# Substitutions in a minibinder against a CopG family ribbon-helix-helix protein

The target was a ribbon-helix-helix protein of the CopG family from Actinomycetota.

Target sequence: MKHRSRRRHTMGDTRTTTIRQDAQQAAELDAVARVDGVSTSEAIRAAIAEHIEKRRRDPAFQERLQRILEEERVVIERLAQ

Starting binder sequence: SESLIEFLFDLLFAFLVLYQAVKNGIDDIEEEVKYGDEEIKVRVDPSLPKKRRKRIVARGYLAVLEMLEEAEEEEEEES

All structures and changes in binding described here were computed, not measured.

## The binder's helices and loop

Round 1 made the binder substitutions F9->M, E32->G and E69->L. F9 in helix 1 lay against target Q62, E32 in strand 1 had no stable contact, and E69 in helix 2 paired with target R73 near the like-charged target E70. Predicted affinity was essentially unchanged, so the starting design remained the template, the best design so far. M9 kept its contact, while L69 only grazed the target. Losing an attraction and a repulsion together may have balanced out.

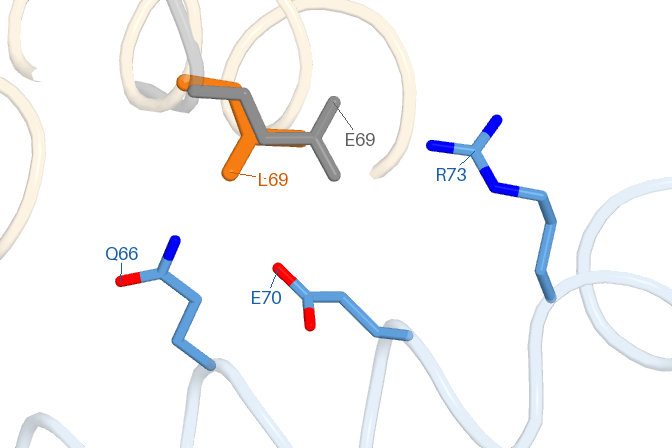
E69->L, with the old side chain in gray, the new one in orange, and target Q66, E70 and R73 in blue. Throughout, dashed lines are the polar contacts of just the one model drawn; some don't hold up in repeat predictions, and the text doesn't count them.

Round 2 combined D28->E in the loop with R59->N and L68->I in helix 2. D28 brushed target T10 and D13, R59 hydrogen-bonded to the backbone of target A80, and L68 rested on target Q66. The variant was predicted to bind more weakly and was dropped. E28 stayed peripheral, the shorter N59 lost the hydrogen bond, and I68 made only slight contact, suggesting that the cost lay in helix 2.

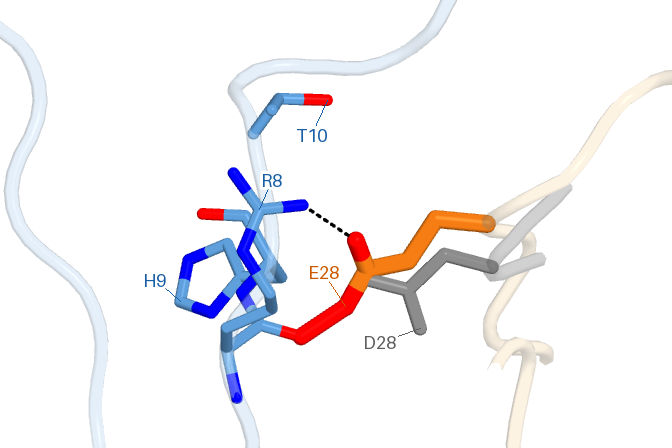
D28->E beside target R8, H9 and T10.

Round 3 tried E6->Q, D28->E and Y61->I. E6 in helix 1 had no steady partner, D28 skimmed target T10 and D13, and Y61 in helix 2 met target L69. Predicted affinity increased greatly, and this design became the template. Q6 hydrogen-bonded to target Q62, E28 lay against target T10 and made a backbone hydrogen bond to target D13, and I61 reached target I76. Binder D10 lost its salt bridge to target R56. The new hydrogen bonds and a compact aliphatic side chain at 61 may both have helped, but no substitution was tested alone.

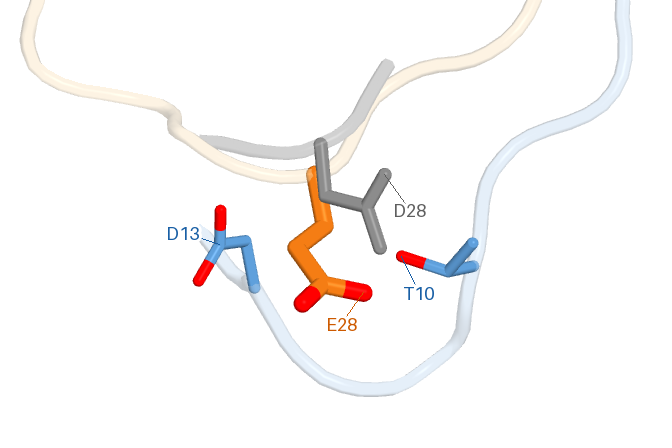
D28->E with target T10 and D13.

Round 4 introduced L16->Y in helix 1, K41->R in strand 2 and E66->D in helix 2. L16 just reached target L65, and the other two lacked stable contacts. The result was superior by the score and was carried forward as the template. Y16 covered target L65 and L69, D66 formed a salt bridge with target R73, and R41 remained unengaged. The larger ring probably buried more hydrophobic surface, and the shorter acid may have placed its charge better.

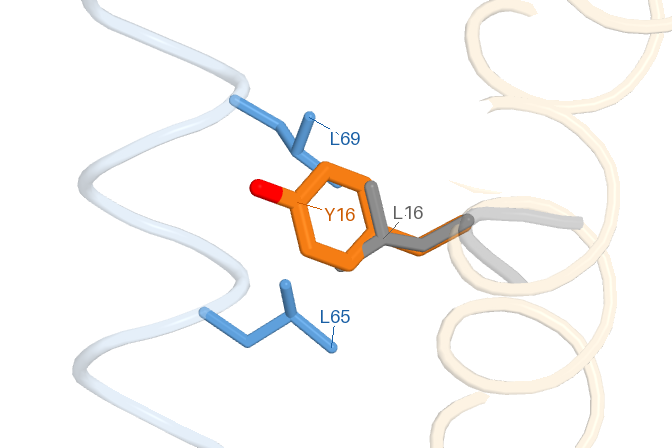
L16->Y with target L65 and L69.

## Contacts along the target's helical surface

Round 5 made Q6->Y, L65->F and E69->A. In this template Q6 only brushed target R57 and Q62, binder L65 sat on target L69 and E70, and E69 lay near that same glutamate. Predicted affinity decreased, and the template was kept. Y6 and A69 had no steady contacts. F65 added target Q66, but binder L12 lost it, so the bulky ring may have disturbed neighboring packing.

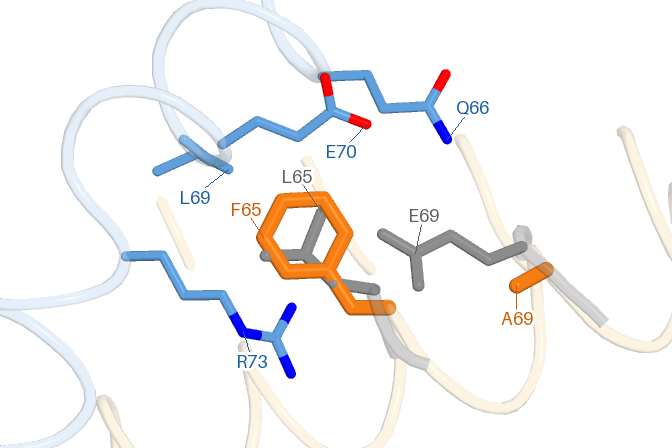
L65->F and E69->A with target Q66, L69, E70 and R73.

In round 6, Q6->Y accompanied L62->V and L65->Q. Q6 was peripheral, L62 in helix 2 nestled among target R73, I76 and E77, and binder L65 touched target L69 and E70. This design was far inferior by the score. Y6 found no partner, V62 retained only target E77, and the glutamine at 65 made glancing contacts. Shortening one leucine and making the other polar probably loosened helix 2 against the target.

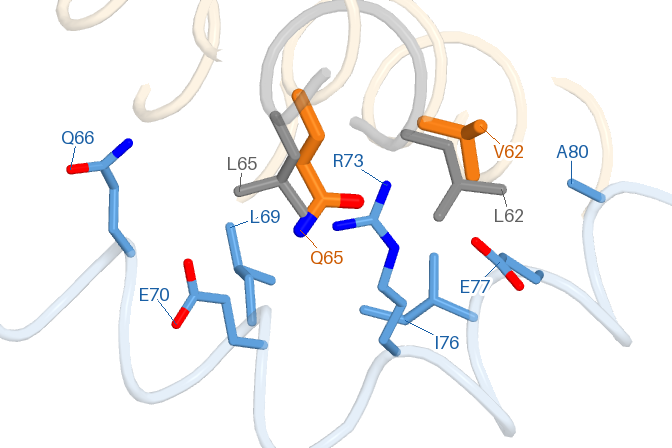
L62->V and L65->Q with target L69, E70, R73, I76 and E77.

Round 7 tested F9->Y, I29->L and R52->E. F9 contacted target Q62 and Q66, whereas I29 in the loop and R52 in helix 2 had no lasting contacts. The score did not clearly separate the variant from the template, which stayed. Y9 kept both contacts and hydrogen-bonded to target Q66, but such a bond may do little more than replace one to water.

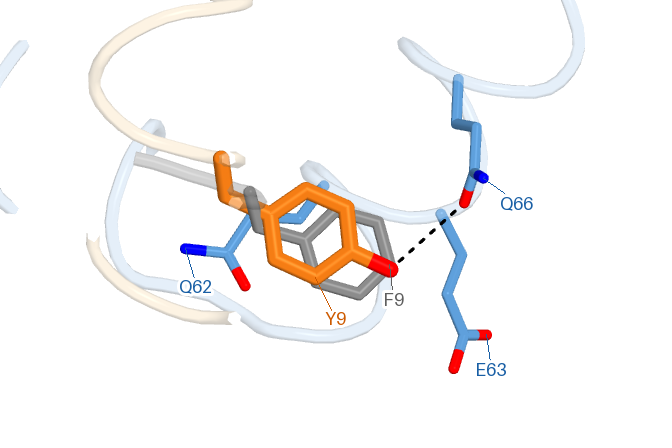
F9->Y near target Q62, E63 and Q66.

Round 8 brought F13->D, L65->I and E72->R. F13 in helix 1 lay against target R56, F61 and L65, binder L65 met target L69 and E70, and E72 in helix 2 hydrogen-bonded to target Q66. Binding was predicted to be much weaker. The new aspartate formed a salt bridge with target R56 but left both hydrophobic partners. I65 and R72 scarcely reached the target, and the D66 salt bridge to target R73 disappeared. The new charge pair apparently could not offset these losses.

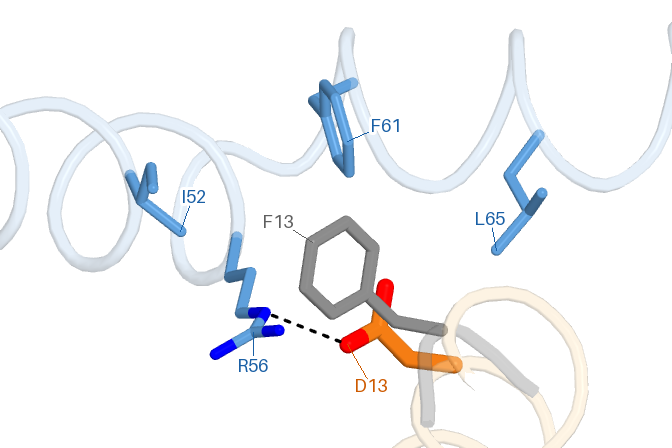
F13->D with target I52, R56, F61 and L65.

Round 9 comprised L12->Y, L62->F and E72->D. L12 in helix 1 fitted against target L65, Q66 and L69, L62 against target R73, I76 and E77, and E72 bonded to target Q66. Predicted affinity decreased sharply. The complex could not be modelled reliably, so no contacts were available to explain the result. Aromatic rings may simply have been too large for sites that suited leucine.

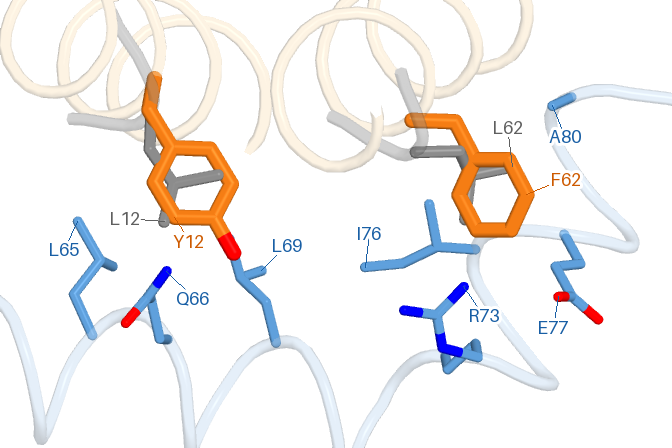
L62->F and L12->Y with target L65, Q66, L69, R73, I76 and E77.

## The target's C-terminal end

Round 10 applied E31->F, A58->S and E69->F. E31 in strand 1 grazed target R56, A58 in helix 2 abutted target L79 and A80, and E69 neighbored target E70. The variant was predicted to bind about as tightly as the template and was not adopted. F31 reached target R7, and F69 had no stable partner. S58 preserved the alanine's contacts, probably because serine is nearly as small.

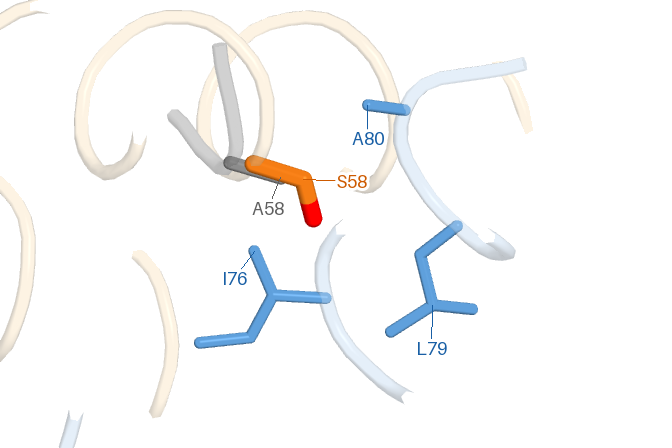
A58->S with target I76, L79 and A80.

The substitutions in round 11 were Y16->H, R55->S and L65->T. Y16 covered target L65 and L69, R55 in helix 2 lay along target A80 and Q81 and bonded to the latter's backbone, and binder L65 touched target L69 and E70. The design was inferior by the score. S55 hydrogen-bonded to the backbone of target L79, A80 and Q81, but H16 lost target L69, T65 made only light contact, and binder L12 lost target L65 and Q66. Reduced hydrophobic packing likely outweighed the added hydrogen bonds.

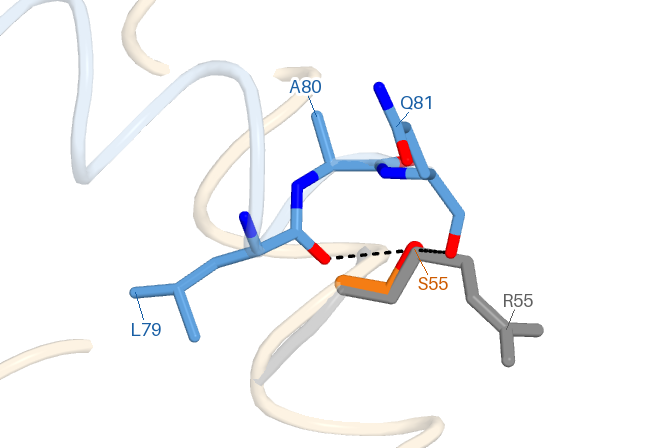
R55->S beside target L79, A80 and Q81.

Round 12 joined F9->L, A58->S and E69->R. F9 touched target Q62 and Q66, A58 touched target L79 and A80, and E69 sat near target E70. Predicted affinity held roughly level, leaving the template in place. L9 kept only target Q62, and S58 again kept both partners. R69 paired with target E70 but approached target R73, seemingly trading one repulsion for another.

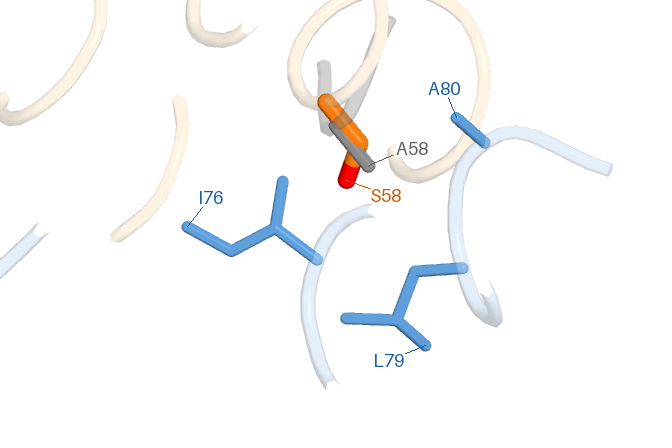
A58->S alongside target I76, L79 and A80.

## The loop and the hydrophobic faces of the helices

Round 13 made F9->A, D27->Y and E28->S. F9 met target Q62 and Q66. In the loop, D27 made a backbone hydrogen bond to the like-charged target D13, and E28 rested on target G12. The variant was comparable by the score, and the template was retained. A9 still touched target Q62, while Y27 and S28 only brushed target D13. The lost contacts may have been worth little, or relief of the repulsion may have compensated.

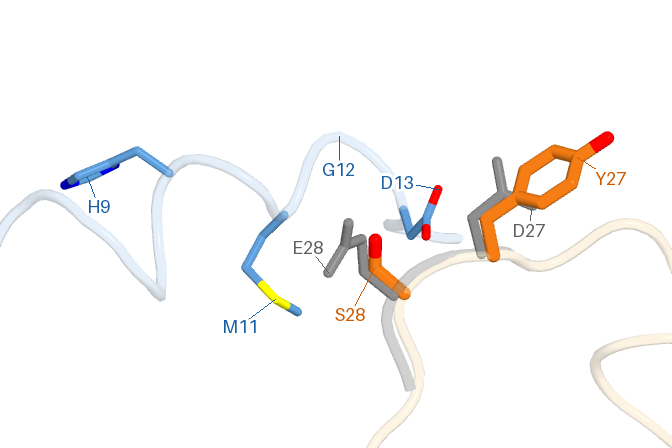
E28->S and D27->Y with target H9, M11, G12 and D13.

Round 14 placed F9->Y, L12->H and Y19->V in helix 1. F9 contacted target Q62 and Q66, L12 contacted target L65, Q66 and L69, and Y19 lay on target L79. This design was predicted to bind far more weakly. Y9 retained only target Q62, H12 only target L69, and V19 had no steady contact. Since F9->Y had been tolerated in round 7, the polar histidine and the shortened side chain at 19 were the likelier causes.

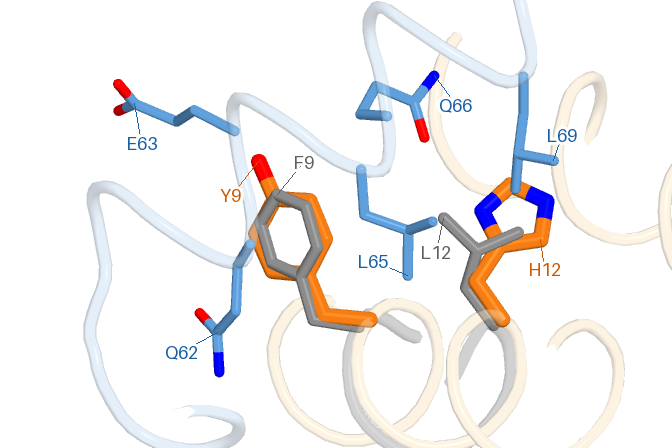
L12->H and F9->Y with target Q62, E63, L65, Q66 and L69.

Round 15 examined F13->L, L62->K and D66->N. F13 lay against target R56, F61 and L65, L62 against target R73, I76 and E77, and D66 paired with target R73. A large decrease in predicted affinity followed. L13 kept the same partners, but K62 retained only target E77, and N66 replaced the salt bridge with a hydrogen bond. Lysine probably suited neither the hydrophobic target I76 nor the positive target R73, although the other substitutions may have contributed.

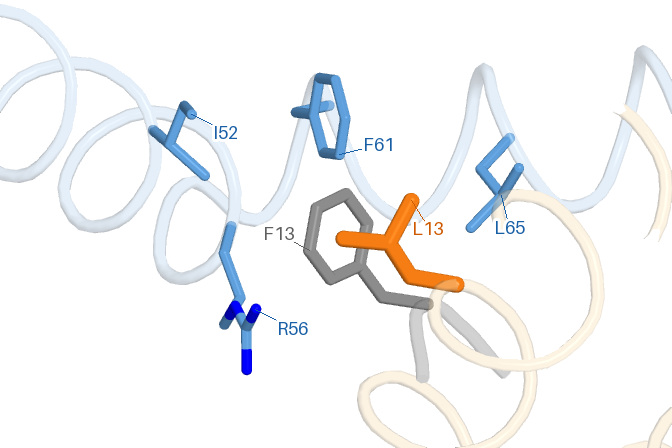
F13->L with target I52, R56, F61 and L65.

Round 16 combined A58->L, I61->F and E69->N. A58 abutted target L79 and A80, I61 spanned target L69 and I76, and E69 lay near target E70. The variant proved inferior by the score. L58 added target I76 and N69 hydrogen-bonded to target Q66 and E70, but binder F61 lost target I76, and binder Y19, R59 and L62 also lost packing. The added bulk may have pushed these neighbors away from the target.

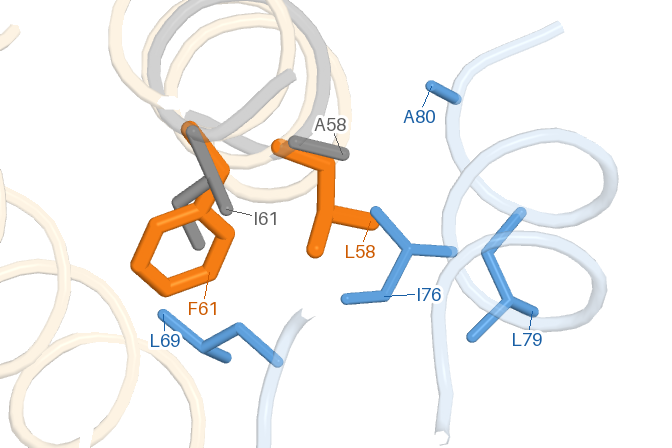
A58->L and I61->F with target L69, I76, L79 and A80.

## The whole interface

The best design was the template from round 4, carrying E6->Q, L16->Y, D28->E, K41->R, Y61->I and E66->D. It was predicted to bind far more tightly than the starting design, and its interface was modelled with confidence.

Final binder sequence: SESLIQFLFDLLFAFYVLYQAVKNGIDEIEEEVKYGDEEIRVRVDPSLPKKRRKRIVARGILAVLDMLEEAEEEEEEES

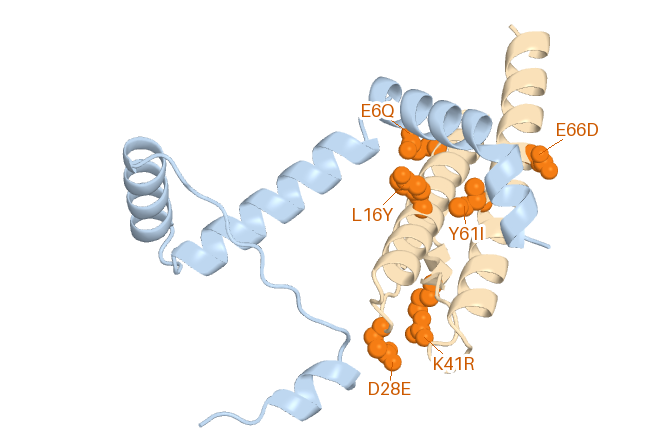
The final complex, with the target in pale blue, the binder in pale orange, and side chains that differ from the start as orange spheres.

The predictions favored closely fitted hydrophobic side chains along target F61, L65, L69, I76 and L79, although grouped substitutions left each position's share uncertain. On binder helix 1, this meant leucine at 12 and aromatic rings at 13, 16 and 19. On helix 2, it meant a small residue at 58, isoleucine at 61, and leucines at 62 and 65. The favored polar contacts were binder D66 with target R73, E72 with target Q66, and R55 and R59 with the target's C-terminal backbone.

Binder positions 9 and 69 accepted varied side chains without predicted gain. The predictions disfavored designs that replaced L12, F13, L62 or L65 of the binder, even with other hydrophobic residues, or that added bulk at 58 and 61 together. New hydrogen bonds and salt bridges did not rescue designs that gave up this hydrophobic packing.